User: The target is a Dabb family protein from a Euzebyales bacterium, possibly just one domain of it: MLWHIVRFRFPPGVDDGDRQALEASLRSLAGRVPTLRFLRVARSLDEPHVTGLLTGFDDAAGLATYRDHPDHLPVASRAGELCREITRLDLVTDDPPDALPPTD

The starting antibody Fv, numbered sequentially along each chain, is: VH: QVQLLESGAVLARPGTSVKISCKASGFADDTRNIHWVKQRPGQGLEWIGGNGRDPGRTMYDPKFQGRVTITADTSTSTVFMELSSLRSEDTAVYYCARLKSFSFAYWGQGTLVTVSS VL: DIQMTQSPSSLSASVGDRVTITCKASQDIGIFLSWYQQKPEKAPKSLIYYADKLQDGVPSRFSGSGSGTDYTLTISSLQPEDFATYYCLQSYDLPRTFGGGTKVEIK

Advisor: All structures and binding outcomes here are computed predictions, with no experiment behind them.

User: The first round changes L:tyrosine 92 to methionine, with H: and L: marking the antibody's chains and target residues left unprefixed. This CDR-L3 tyrosine packs against Pro74 and makes a backbone hydrogen bond to Arg78. Does the replacement improve binding?

Advisor: No, the prediction is a large regression, with no reliable pose for the complex. A flexible chain may be a poor substitute for a flat ring against this helix. The starting design remains the reference.

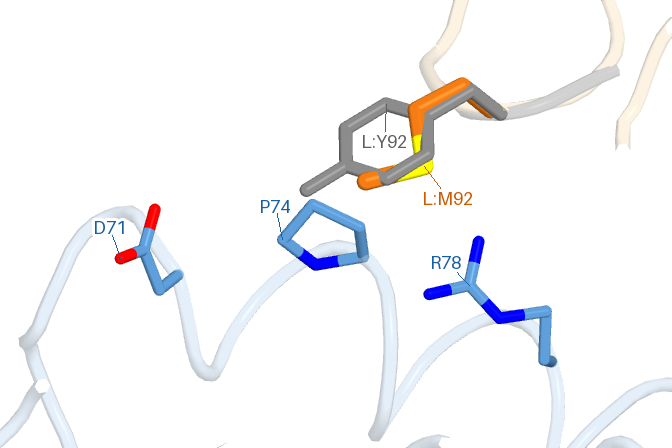
L:tyrosine 92 to methionine, overlaid on the reference pose near Pro74 and Arg78, with the old side chain gray, the new one orange and target residues blue. These views use one predicted model apiece and draw its polar contacts as dashes; only those that persist from model to model count as bonds in the text.

User: In CDR-L2, L:Tyr50 hydrogen-bonds to Asp18 and rests against Ala21. Does L:tyrosine 50 to phenylalanine cost us anything?

Advisor: Yes, much of the predicted binding is lost. The ring touches both residues, but the hydrogen bond is gone and the pose shifts. The hydroxyl probably helps anchor the antibody at Asp18.

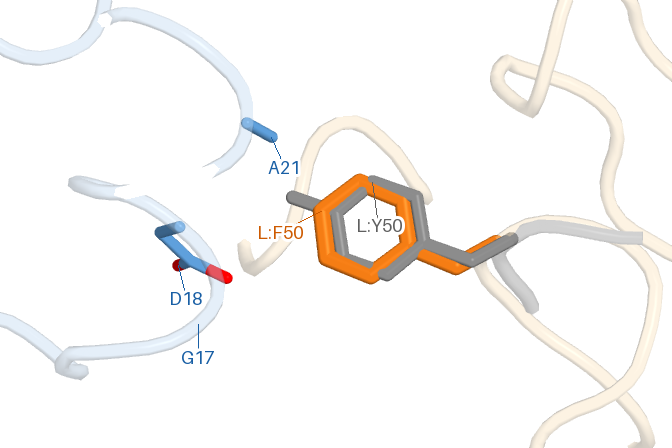
L:tyrosine 50 to phenylalanine, with Gly17, Asp18 and Ala21.

User: Back at the residue against Pro74 and Arg78, what's the verdict on L:tyrosine 92 to valine?

Advisor: Unfavourable, with far weaker predicted binding. No dependable pose emerges. Valine is hydrophobic but short and branched, so greasiness alone seems insufficient here.

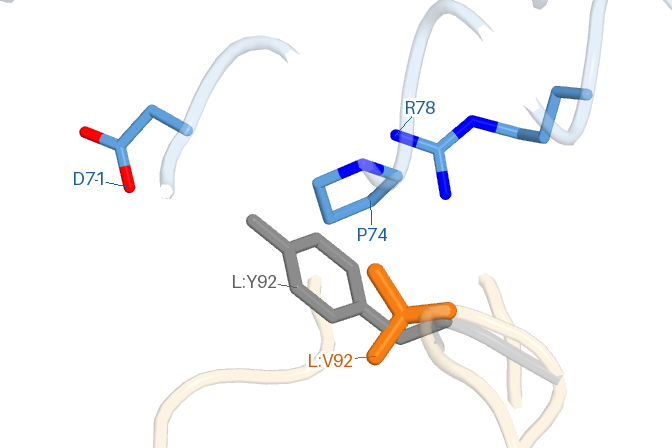
L:tyrosine 92 to valine, overlaid on the reference pose near Pro74 and Arg78.

User: H:Phe102, in CDR-H3, packs against Arg78 and Leu82. Is H:phenylalanine 102 to glutamine expected to keep, gain or lose binding?

Advisor: Likely to lose a great deal. Glutamine still touches Arg78 and hydrogen-bonds to Glu81, but leaves Leu82. Other contacts rearrange, and L:Tyr92 and L:Asp93 both come off Pro74. The new polar bond apparently cannot make up for the ring's hydrophobic packing.

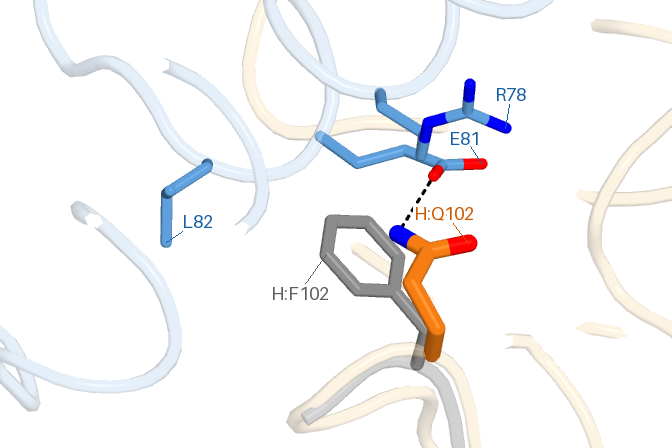
H:phenylalanine 102 to glutamine, with Arg78, Glu81 and Leu82.

User: In the same loop, H:Leu99 only grazes Glu81. Does H:leucine 99 to glutamate tend to improve or spoil binding?

Advisor: It spoils it badly in the predictions. The new carboxylate sits close to that of Glu81, and the like charges probably repel.

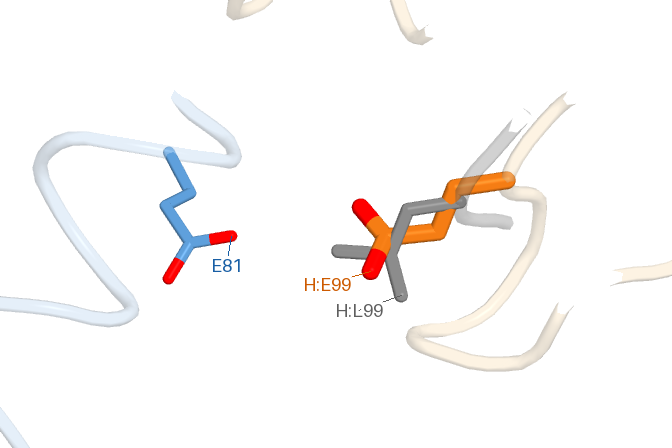
H:leucine 99 to glutamate, with Glu81.

User: H:Pro55, in CDR-H2, has no steady contact with the target. Is H:proline 55 to glutamate worth synthesizing for tighter binding?

Advisor: Probably not; predicted binding looks unchanged. Glutamate finds no lasting partner either, which may explain the tolerance. The reference keeps proline.

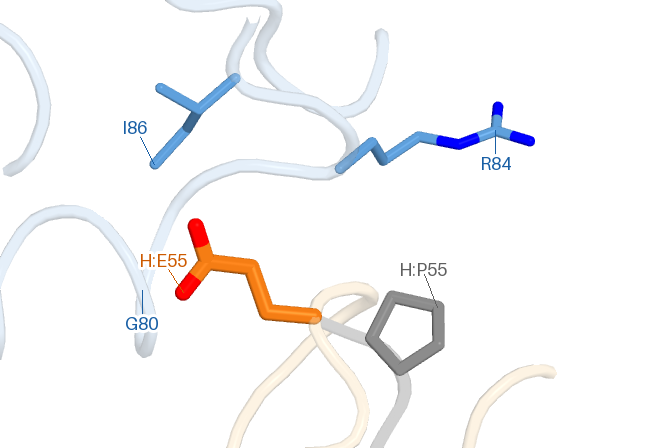
H:proline 55 to glutamate, with Gly80, Arg84 and Ile86.

User: L:Arg96, in CDR-L3, forms a salt bridge with Glu81. Is L:arginine 96 to tyrosine an improvement?

Advisor: No, a large predicted regression, and the complex has no convincing pose. Tyrosine can donate a hydrogen bond, but lacks the positive charge that presumably offsets Glu81 within the interface.

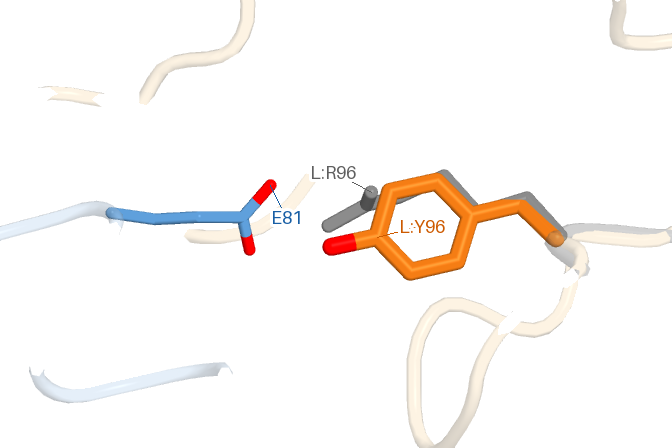
L:arginine 96 to tyrosine, overlaid on the reference pose near Glu81.

User: Does H:phenylalanine 102 to arginine, replacing the ring against Arg78 and Leu82, cost us anything?

Advisor: Yes, predicted binding falls sharply, leaving no trustworthy pose. A positive charge beside Arg78 could be repelled, and the glutamine result also suggests that this spot needs a nonpolar surface.

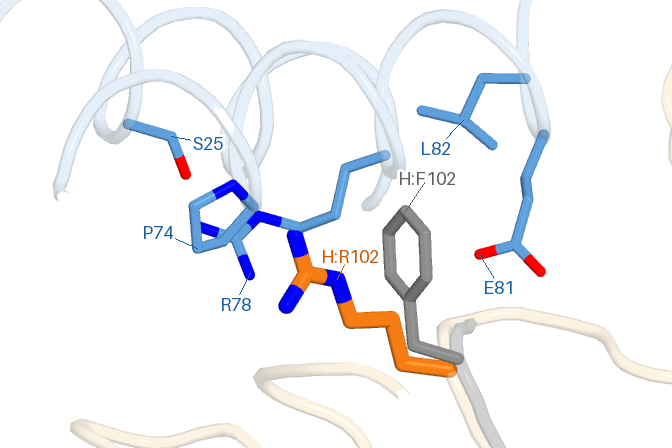
H:phenylalanine 102 to arginine, overlaid on the reference pose near Arg78, Glu81 and Leu82.

User: H:Arg57, in CDR-H2, just brushes Gly80. What's the verdict on H:arginine 57 to phenylalanine?

Advisor: Favourable: predicted binding improves, and this becomes the reference. The ring packs against Ser77, Gly80 and Glu81. Glycine has no side chain, so it probably leaves a flat patch of helix that a ring can cover. Elsewhere, H:Asp29 gains a salt bridge with Arg84, H:His35 a hydrogen bond to Glu81, and H:Arg53 a backbone-to-backbone bond with Glu81.

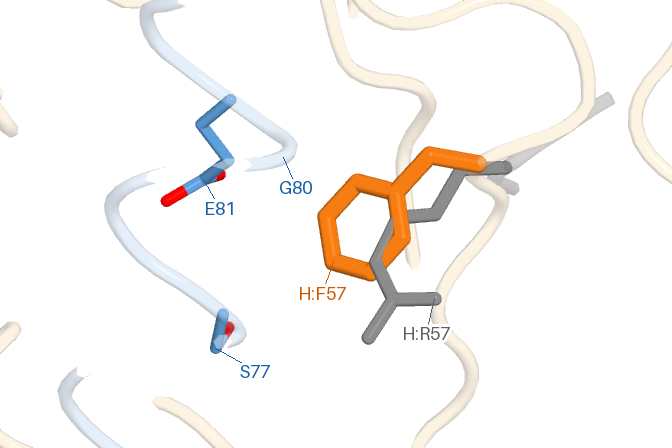
H:arginine 57 to phenylalanine, with Ser77, Gly80 and Glu81.

User: H:Arg53, also in CDR-H2, now packs against Pro11, Glu81, Leu82 and Arg84. It bonds backbone to backbone with Gly80 and Glu81, and also hydrogen-bonds to the backbone of Leu82. Should H:arginine 53 to glycine keep, gain or lose binding?

Advisor: Likely to keep it. The side-chain contacts vanish, as do the H:His35 bond and the hold of H:Asp54 on Gly80. Glycine retains the backbone bonds to Gly80 and Glu81, which suggests the main chain matters most here. Arginine stays in the reference.

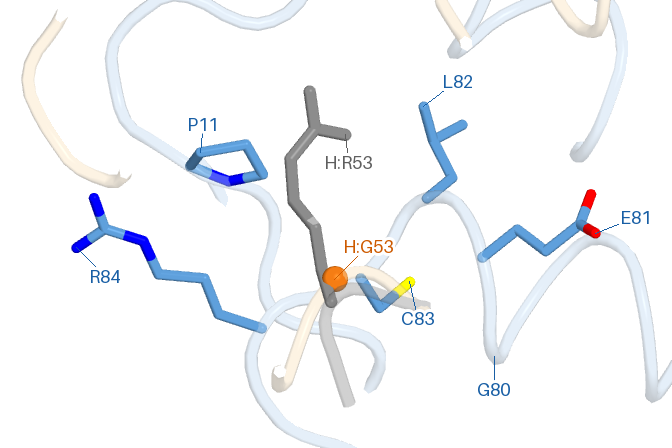
H:arginine 53 to glycine, with Pro11 and Gly80 through Arg84.

User: L:Tyr92 still packs against Pro74 and has its backbone bond to Arg78. Does L:tyrosine 92 to phenylalanine improve or spoil binding?

Advisor: It seems to do neither in the predictions, so tyrosine stays. The Arg78 bond survives, though the Pro74 contact does not. Given methionine and valine, the ring appears to matter more than the hydroxyl, although the contacts don't show why.

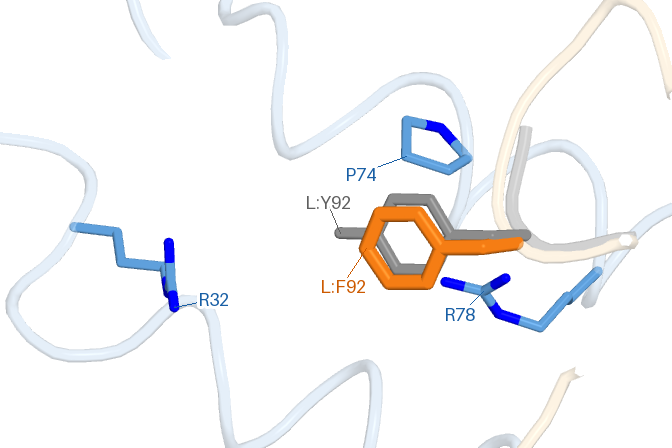
L:tyrosine 92 to phenylalanine, with Arg32, Pro74 and Arg78.

User: At that same site by Pro74 and Arg78, is L:tyrosine 92 to proline worth synthesizing?

Advisor: No, it probably binds far worse, and no credible pose is found. Proline removes the aromatic ring and restricts the backbone, which may disturb the bond to Arg78.

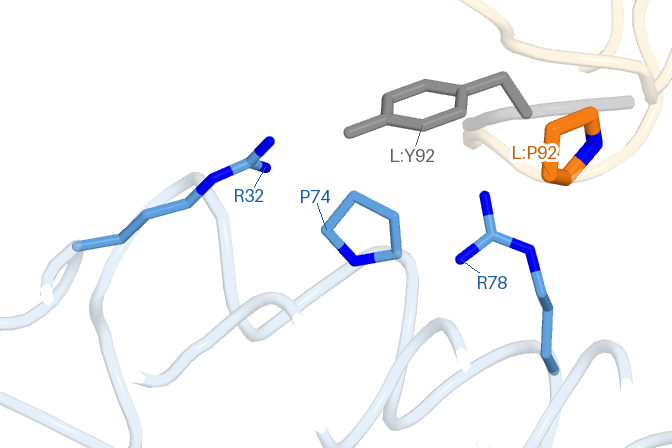
L:tyrosine 92 to proline, overlaid on the reference pose near Arg32, Pro74 and Arg78.

User: H:Asn33, in CDR-H1, hydrogen-bonds to the backbone of Glu81. Is H:asparagine 33 to arginine an improvement?

Advisor: No, a predicted regression. Despite its opposite charge, arginine hardly reaches Glu81 and loses the hydrogen bond. The H:Asp29 salt bridge and H:His35 bond also go. Arginine is probably too long for a spot that suits a short polar group.

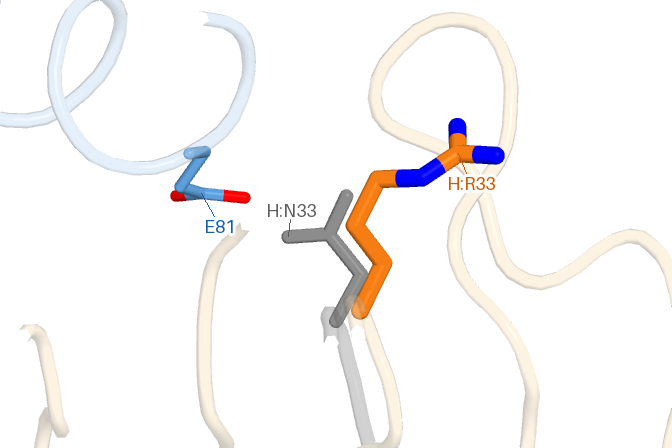
H:asparagine 33 to arginine, with Glu81.

User: L:Tyr50 retains its hydrogen bond to Asp18. Does L:tyrosine 50 to methionine cost us anything?

Advisor: Yes, some predicted binding is lost. Methionine only skims Gly17, Asp18 and Ala21, and several heavy-chain contacts shift. Like phenylalanine, it has no hydroxyl to offer Asp18, the likely common cause.

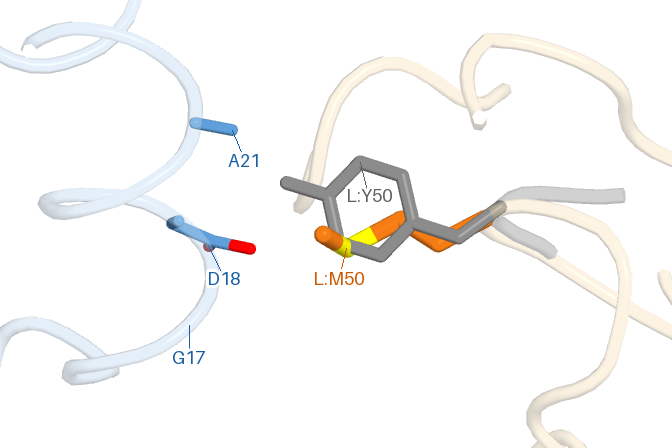
L:tyrosine 50 to methionine, with Gly17, Asp18 and Ala21.

User: What's the verdict on L:arginine 96 to leucine, at the salt bridge with Glu81?

Advisor: Unfavourable, with much weaker predicted binding and no settled pose. Both an aromatic and an aliphatic replacement fare badly, which points to a need for the charge.

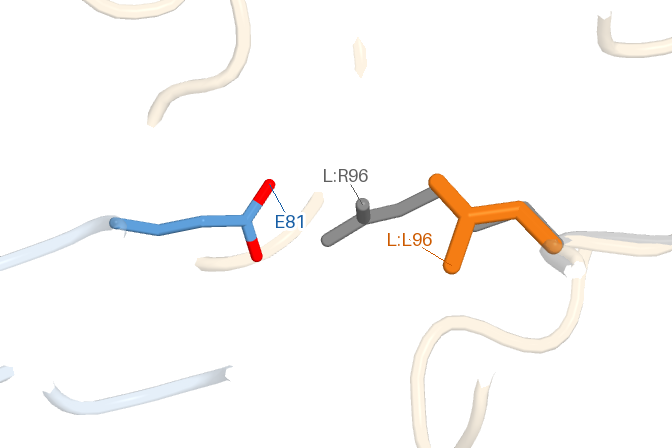
L:arginine 96 to leucine, overlaid on the reference pose near Glu81.

User: H:Asp54, in CDR-H2, bonds backbone to backbone with Gly80 and Cys83, and packs against Gly80 and Ile86. Is H:aspartate 54 to leucine expected to keep, gain or lose binding?

Advisor: Likely to gain it, and this becomes the reference. Leucine keeps those contacts and adds packing against Glu85. A nonpolar side chain plausibly suits this strand better, lying against Ile86 without bringing a negative charge near Glu85. The H:His35 bond and the H:Phe57 contact with Glu81 drop out, so neither seems essential.

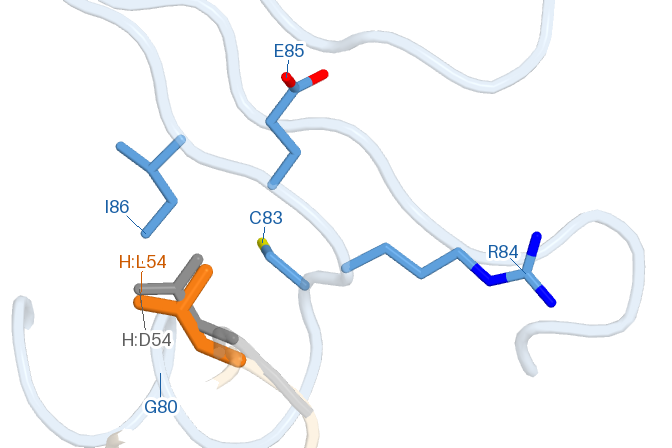
H:aspartate 54 to leucine, with Gly80 and Cys83 through Ile86.

User: Which design comes out best overall?

Advisor: The one carrying H:arginine 57 to phenylalanine and H:aspartate 54 to leucine. It is predicted to bind far better than the start, with a confidently modelled interface: VH: QVQLLESGAVLARPGTSVKISCKASGFADDTRNIHWVKQRPGQGLEWIGGNGRLPGFTMYDPKFQGRVTITADTSTSTVFMELSSLRSEDTAVYYCARLKSFSFAYWGQGTLVTVSS VL: DIQMTQSPSSLSASVGDRVTITCKASQDIGIFLSWYQQKPEKAPKSLIYYADKLQDGVPSRFSGSGSGTDYTLTISSLQPEDFATYYCLQSYDLPRTFGGGTKVEIK

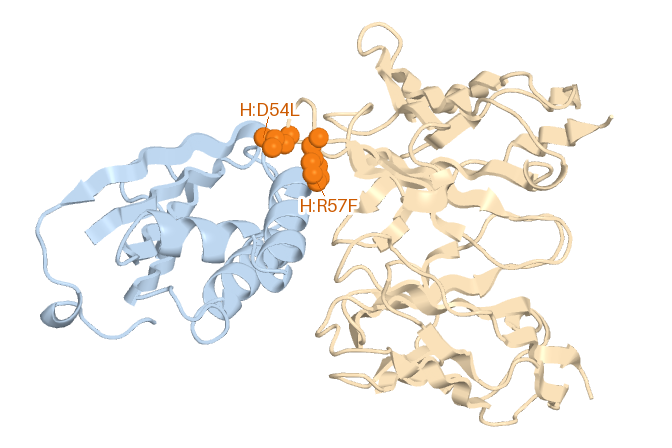
The whole final complex, with the target pale blue, the binder pale orange and the side chains that differ from the start as orange spheres.

User: What does this target want from a binder?

Advisor: The predictions favor a grip centred on the helix from Pro74 to Leu82. Around Glu81, they favor a positive charge at L:96 and a short hydrogen-bonding side chain at H:33. They favor aromatic rings at H:102, against Arg78 and Leu82, and at L:92, where tyrosine and phenylalanine both serve. On the other helix, Asp18 appears to need the tyrosine hydroxyl at L:50.

The predicted gains come from nonpolar packing in CDR-H2: a ring at H:57 over Ser77 and Gly80, and leucine at H:54 against Glu85 and Ile86. That loop's backbone bonds are worth preserving, while H:53 tolerates glycine and H:55 glutamate.

The predictions argue against an acid at H:99, a polar or charged residue at H:102, arginine at H:33, a non-aromatic residue at L:92, and removing either the hydroxyl at L:50 or the charge at L:96.